Interviewer: A loop tyrosine stands out at this site on YtxJ, a bacillithiol system redox-active protein from Chitinophagaceae. Around it lie strands and helices bearing acidic side chains, and facing it is an 84-residue minibinder.

The target is: MLNWISLTEIDELIRIKEKSFQKPQVLFKHSTRCGTSSLVLNRLERAKEIPEADFYFVDLIRYRNVSNKIADLFNVYHESPQVLLIKNGKCYYEESHLGIDMHELNDQIALLN

The starting binder is: QTLIERLVEALRALAEAAGEAAEEELEAEQEAKGKGKTKKAKKRREFLRDREFKRVYGRGLVKLARFFERRGQLREFKRYVASQ

How do they meet?

Designer: Mostly through the binder's second helix. Its Arg44 and Phe47 lie against that tyrosine, the target's Tyr77, while its Arg51, Arg55, Arg59 and Arg66 pair with target carboxylates. All structures and binding effects here are computed, so experiments might show something different. We compare each mutant with the reference, the best design so far.

Interviewer: The binder's Lys54 only grazes the target's Phe74, Asn75, Val76 and Cys91. Tell me if Lys54→Gln compromises binding.

Designer: Yes, predicted binding is severely compromised, and the mutant has no reliable placement on the target. Such faint contacts don't explain that. Glutamine removes a positive charge near an acidic surface, which may matter even without a direct salt bridge.

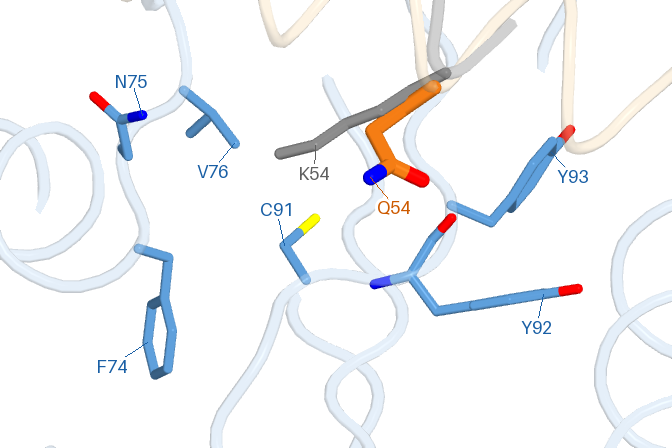
Lys54→Gln near the target's Phe74, Asn75, Val76 and Cys91, with the old side chain gray, the new one orange and target residues blue. The close-ups each come from a single predicted structure, whose polar contacts are dashed; the text goes by what most predictions agree on, which may be fewer bonds.

Interviewer: Arg55 forms salt bridges with the target's Glu94 and Glu95 and a hydrogen bond with Ser96. If the binder carried Arg55→Tyr, would its binding get stronger?

Designer: No, it is predicted to weaken greatly, and the docking becomes uncertain. Tyrosine can donate a hydrogen bond, but it offers neighboring glutamates no countercharge, which is probably what this strand needs.

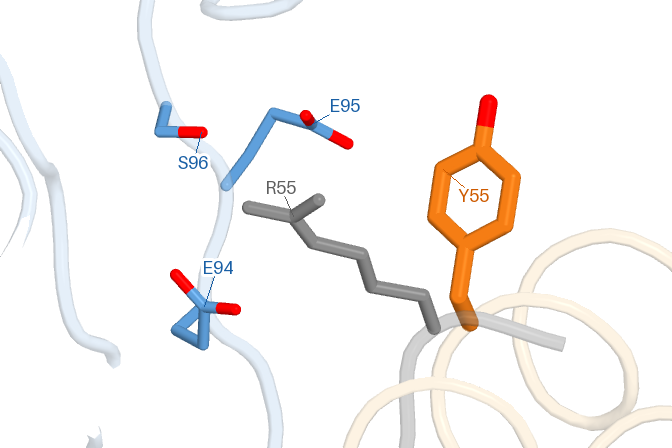
Arg55→Tyr beside the target's Glu94, Glu95 and Ser96.

Interviewer: The binder's Leu61 just brushes the target's Leu111. Is Leu61→Asn deleterious?

Designer: Yes, strongly so in the prediction, with no dependable bound structure. Asparagine is polar and a poor helix former, so it may suit neither the neighboring leucine nor the binder's own helix.

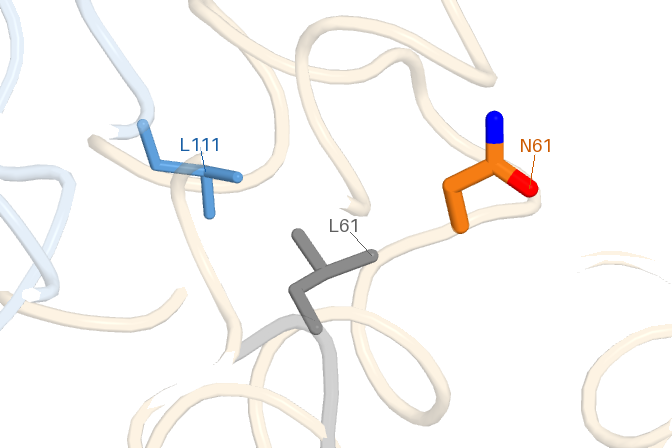
Leu61→Asn, overlaid on the reference pose, near the target's Leu111.

Interviewer: In which direction does Leu61→Val push binding, given that same light touch on Leu111?

Designer: Downward, in the model, though less steeply than asparagine. The placement is again uncertain. Valine stays hydrophobic, which may soften the loss, but it is shorter and branches next to the backbone, a shape helices accommodate less well.

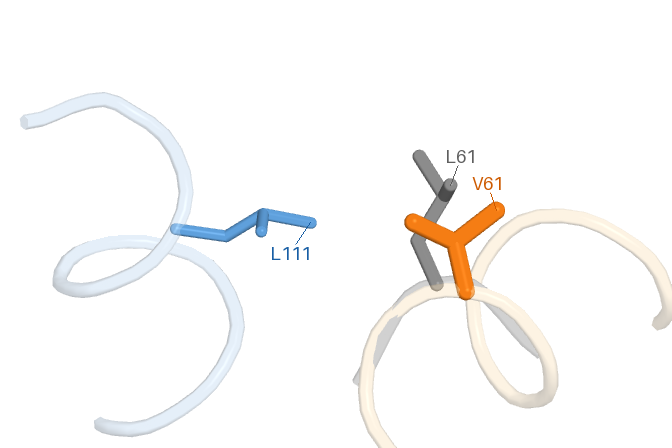
Leu61→Val near the target's Leu111.

Interviewer: On the binder's third helix, Lys78 hydrogen-bonds to the backbone of the target's Ala110 and rests against Leu111. Tell me if Lys78→Tyr compromises binding.

Designer: It does, by a large predicted margin, and no trustworthy arrangement emerges. Lysine can lay its flexible carbon chain along a leucine while its amine reaches a backbone carbonyl. A rigid ring probably cannot do both.

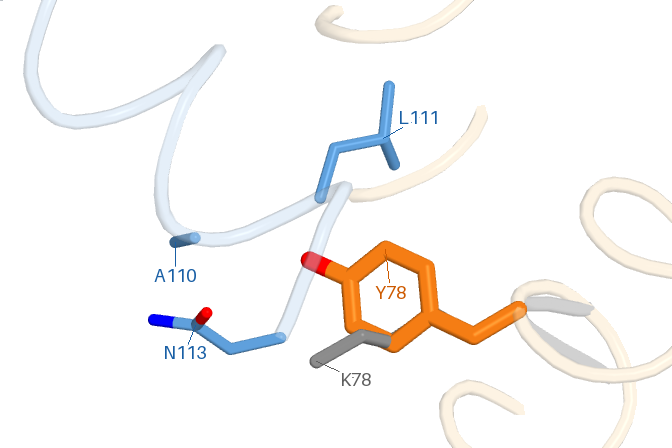
Lys78→Tyr, overlaid on the reference pose, with the target's Ala110, Leu111 and Asn113.

Interviewer: Back to Leu61, at the edge of the target's Leu111. Would Leu61→Gln make binding stronger?

Designer: No, it is expected to be much weaker, with the binder's position unresolved. Glutamine is comfortable in helices, so helix preference alone cannot account for the losses here. Losing hydrophobic character looks like part of the cause.

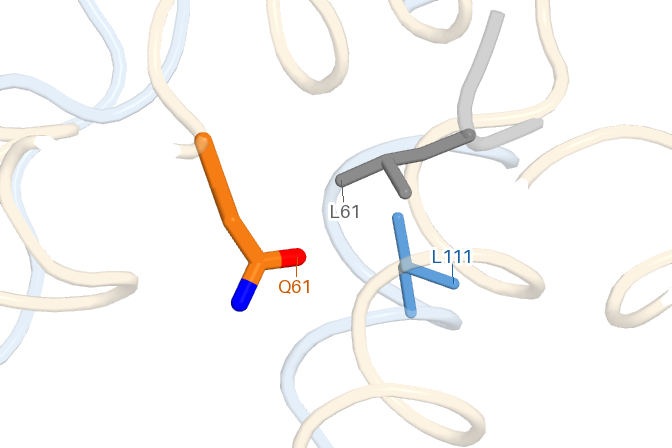
Leu61→Gln, overlaid on the reference pose, beside the target's Leu111.

Interviewer: The binder's Phe47 lies against Asn75 and Tyr77 in the target's loop. Is Phe47→Arg deleterious?

Designer: No, it is predicted to be advantageous, and this mutant becomes the reference. Arginine keeps those contacts and extends them to Val76. It also forms a salt bridge with Asp72 and hydrogen bonds with Asn75 and the backbone of Ala71. The gain plausibly comes from engaging polar groups that phenylalanine cannot bond with.

The rest of the helix adjusts too. The binder's Leu48 now meets Tyr77, and its Lys54 pairs with Glu94, while Arg55 gives up Glu94 and Val62 loses touch with Gln108.

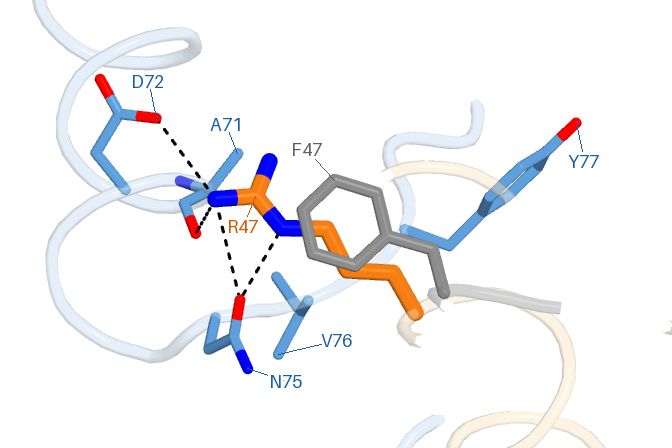
Phe47→Arg among the target's Ala71, Asp72, Asn75, Val76 and Tyr77.

Interviewer: The binder's Gly58 makes a backbone hydrogen bond to the target's Gln108. Which way does Gly58→Glu push binding?

Designer: Sharply downward, by prediction, leaving no convincing complex. The change puts a negative charge near the target's Glu94, on an already acidic face, so repulsion is a reasonable guess.

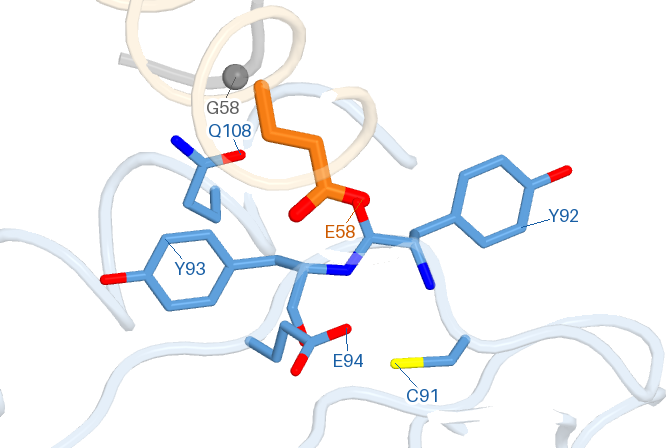
Gly58→Glu, overlaid on the reference pose, with the target's Cys91, Tyr92, Tyr93, Glu94 and Gln108.

Interviewer: Leu61 still only skims the target's Leu111. Tell me if Leu61→Tyr compromises binding.

Designer: Yes, computed binding falls a long way, and the model cannot place the binder with confidence. Smaller, polar and now bulkier replacements all fare worse than leucine. The slight target contact hardly explains this; leucine's shape may also help the binder's helices fit together.

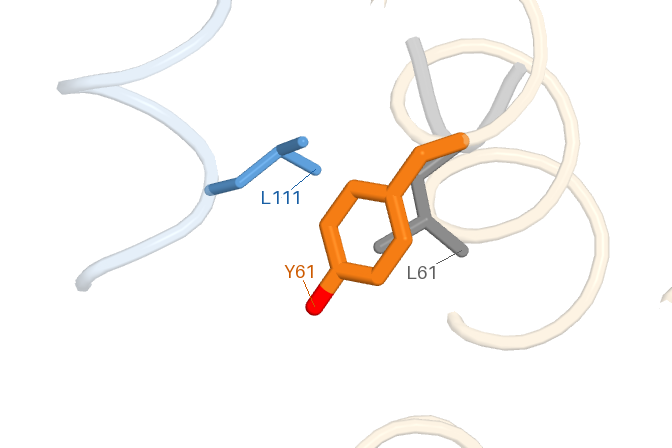
Leu61→Tyr next to the target's Leu111.

Interviewer: Arg59 has a salt bridge to the target's Glu95. If the binder carried Arg59→Trp, would it bind more strongly?

Designer: No, the prediction is far weaker binding, without a settled pose. As at position 55, an aromatic ring replaces the partner of a glutamate, and its extra surface apparently cannot make up for the missing charge.

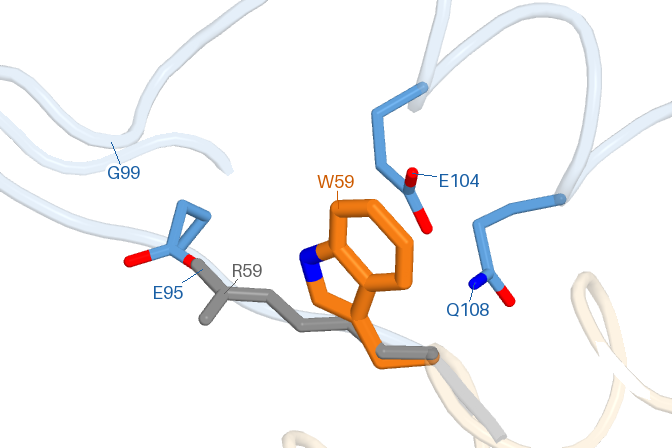
Arg59→Trp, overlaid on the reference pose, with the target's Glu95, Gly99, Glu104 and Gln108.

Interviewer: The binder's Arg47 bonds with Asp72, Asn75 and the Ala71 backbone, and lies along the loop through Tyr77. Is Arg47→Lys deleterious?

Designer: Yes, heavily, according to the model, and the binding arrangement becomes doubtful. So charge alone is not enough. Arginine's flat guanidinium can donate hydrogen bonds in several directions and also cover a surface, somewhat as the original phenylalanine does. Lysine's compact amine probably does neither as well.

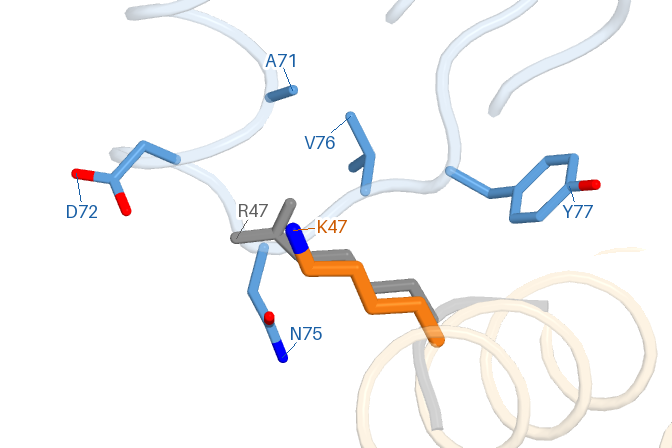
Arg47→Lys with the target's Ala71, Asp72, Asn75, Val76 and Tyr77.

Interviewer: The binder's Leu48 sits against the target's Tyr77. In which direction does Leu48→Trp push binding?

Designer: Upward, in the prediction, and we carry it forward alongside Arg47 as the new reference. Tryptophan has the same partner, Tyr77, while the binder's Arg51 loses its contact with that ring. The broad indole may cover the tyrosine better than leucine does, though the contacts alone don't establish that.

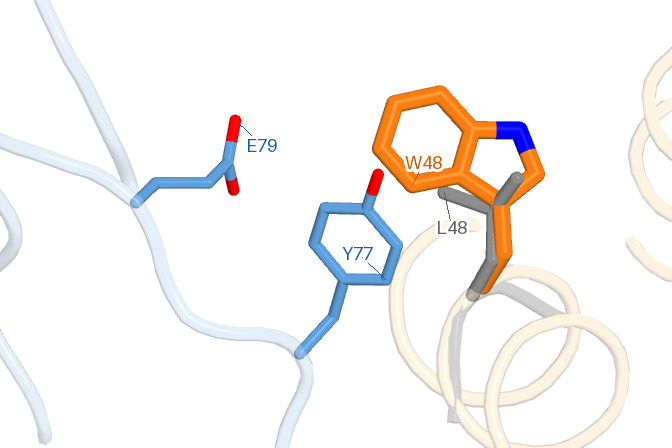
Leu48→Trp beside the target's Tyr77 and Glu79.

Interviewer: Arg51 leans on the target's Glu79 and Glu94, with a salt bridge to Glu79. Tell me if Arg51→Gln compromises binding.

Designer: Yes, the predicted loss is large. Glutamine touches Tyr77 and Glu94, hydrogen-bonding to the backbone of the former and to the latter. The binder's Lys54 gains a bond to the Cys91 backbone, and Arg55 regains Glu94. But the Glu79 salt bridge is gone, and Arg47 loses its hold on Ala71, Val76 and Tyr77. Neutral hydrogen bonds seem a poor trade for a charge in this acidic spot.

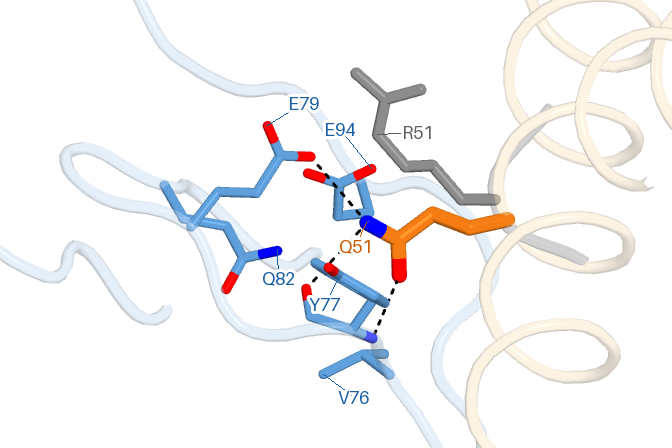
Arg51→Gln with the target's Val76, Tyr77, Glu79, Gln82 and Glu94.

Interviewer: Gly58 touches the target through its backbone bond to Gln108. If the binder carried Gly58→Arg, would binding get stronger?

Designer: Yes, it is predicted to get stronger, making this the reference. The Gln108 bond survives, and the new side chain lies against the target's Tyr92, hydrogen-bonding to both its side chain and its backbone. The binder's Val62 loses contact with Leu111. Evidently there is room here, so glutamate's trouble is more likely its charge than its bulk.

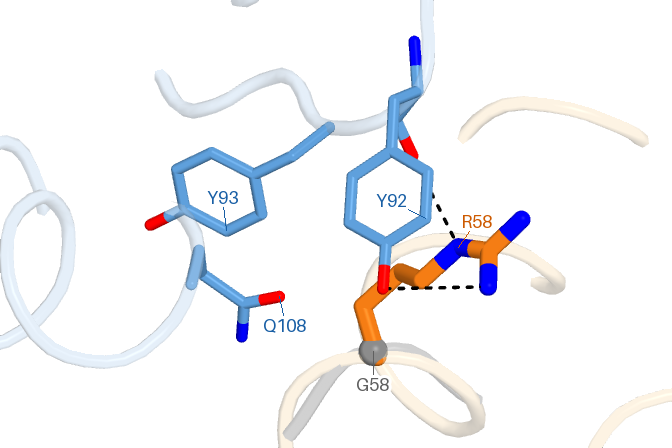
Gly58→Arg with the target's Tyr92, Tyr93 and Gln108.

Interviewer: In this reference, Arg51 keeps its contacts with Glu79 and Glu94 and also hydrogen-bonds to the target's Ser96. Is Arg51→Gln deleterious here?

Designer: Yes, the model finds it deleterious, though less severely than before. Glutamine again touches Tyr77 and Glu94 and bonds to the Tyr77 backbone, but its other hydrogen bond goes to Glu79. The binder's Trp48 reaches Glu79, and Arg55 pairs with Glu79 and Glu94, while Lys54 loses Glu94. In both settings the neighbors rearrange, yet seem unable to replace the charge at 51.

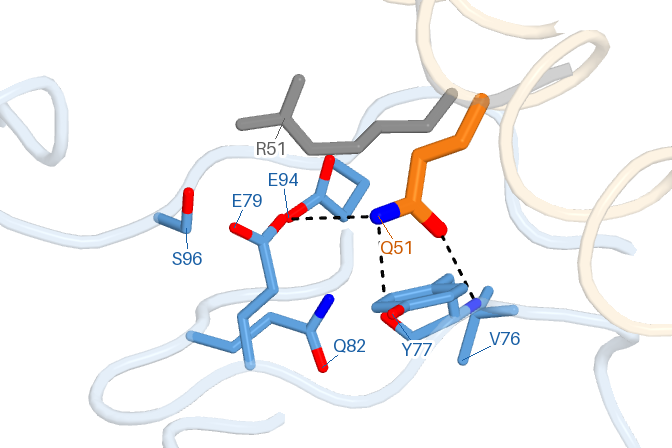
Arg51→Gln with the target's Val76, Tyr77, Glu79, Gln82, Glu94 and Ser96.

Interviewer: Lys78 still holds the target's Ala110 backbone and rests on Leu111. Which way does Lys78→Tyr push binding in this reference?

Designer: Far downward again in the prediction, with no credible docking. The gains along the second helix do not rescue it, which suggests that this lysine does a separate job.

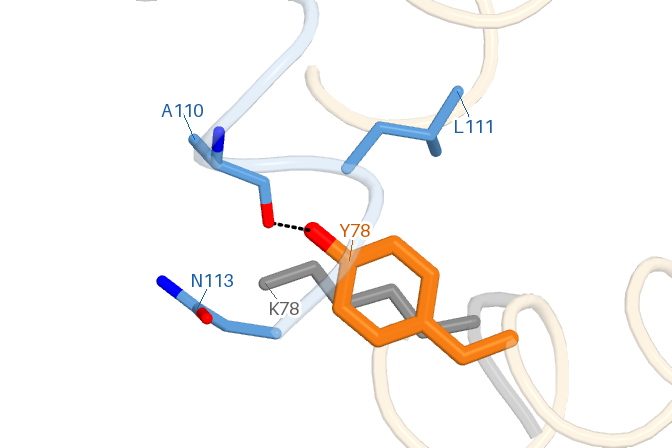
Lys78→Tyr near the target's Ala110, Leu111 and Asn113.

Interviewer: Which design comes out best overall?

Designer: The one carrying Phe47→Arg, Leu48→Trp and Gly58→Arg. It is predicted to bind far better than the starting binder, with a confidently modelled interface.

Its sequence is: QTLIERLVEALRALAEAAGEAAEEELEAEQEAKGKGKTKKAKKRRERWRDREFKRVYRRGLVKLARFFERRGQLREFKRYVASQ

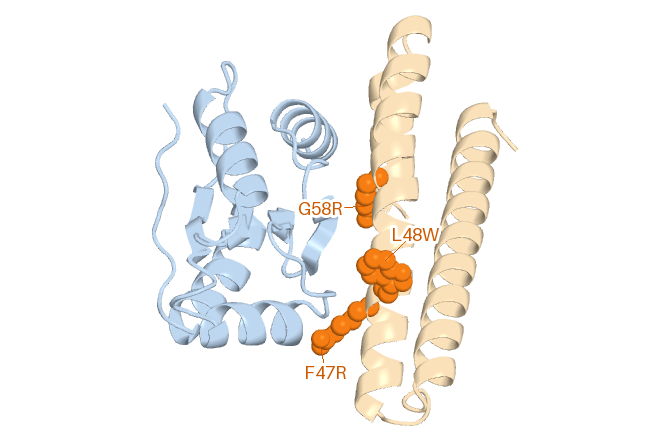
The final complex, with the target pale blue, the binder pale orange and the side chains that differ from the start as orange spheres.

Interviewer: So what does this target want from a binder?

Designer: The predictions favor a positively charged helix along its acidic face: Arg51 for the target's Glu79, Lys54 for Glu94, and Arg55 and Arg59 for Glu95. They favor arginine at 47, bonding to Asp72 and the adjoining loop, arginine at 58 against Tyr92, and tryptophan at 48 against Tyr77. Near the target's Leu111, they prefer leucine at 61 and lysine at 78. The binder's Arg44, Val62 and Arg66 also contribute contacts, but no mutant tests them.

They disfavor glutamine at 51 or 54, aromatic rings at 55, 59 or 78, an acid at 58, and polar, shorter or bulkier replacements for Leu61. At 47, even lysine is predicted to be a poor substitute, so the shape of the charged group appears to matter along with its sign.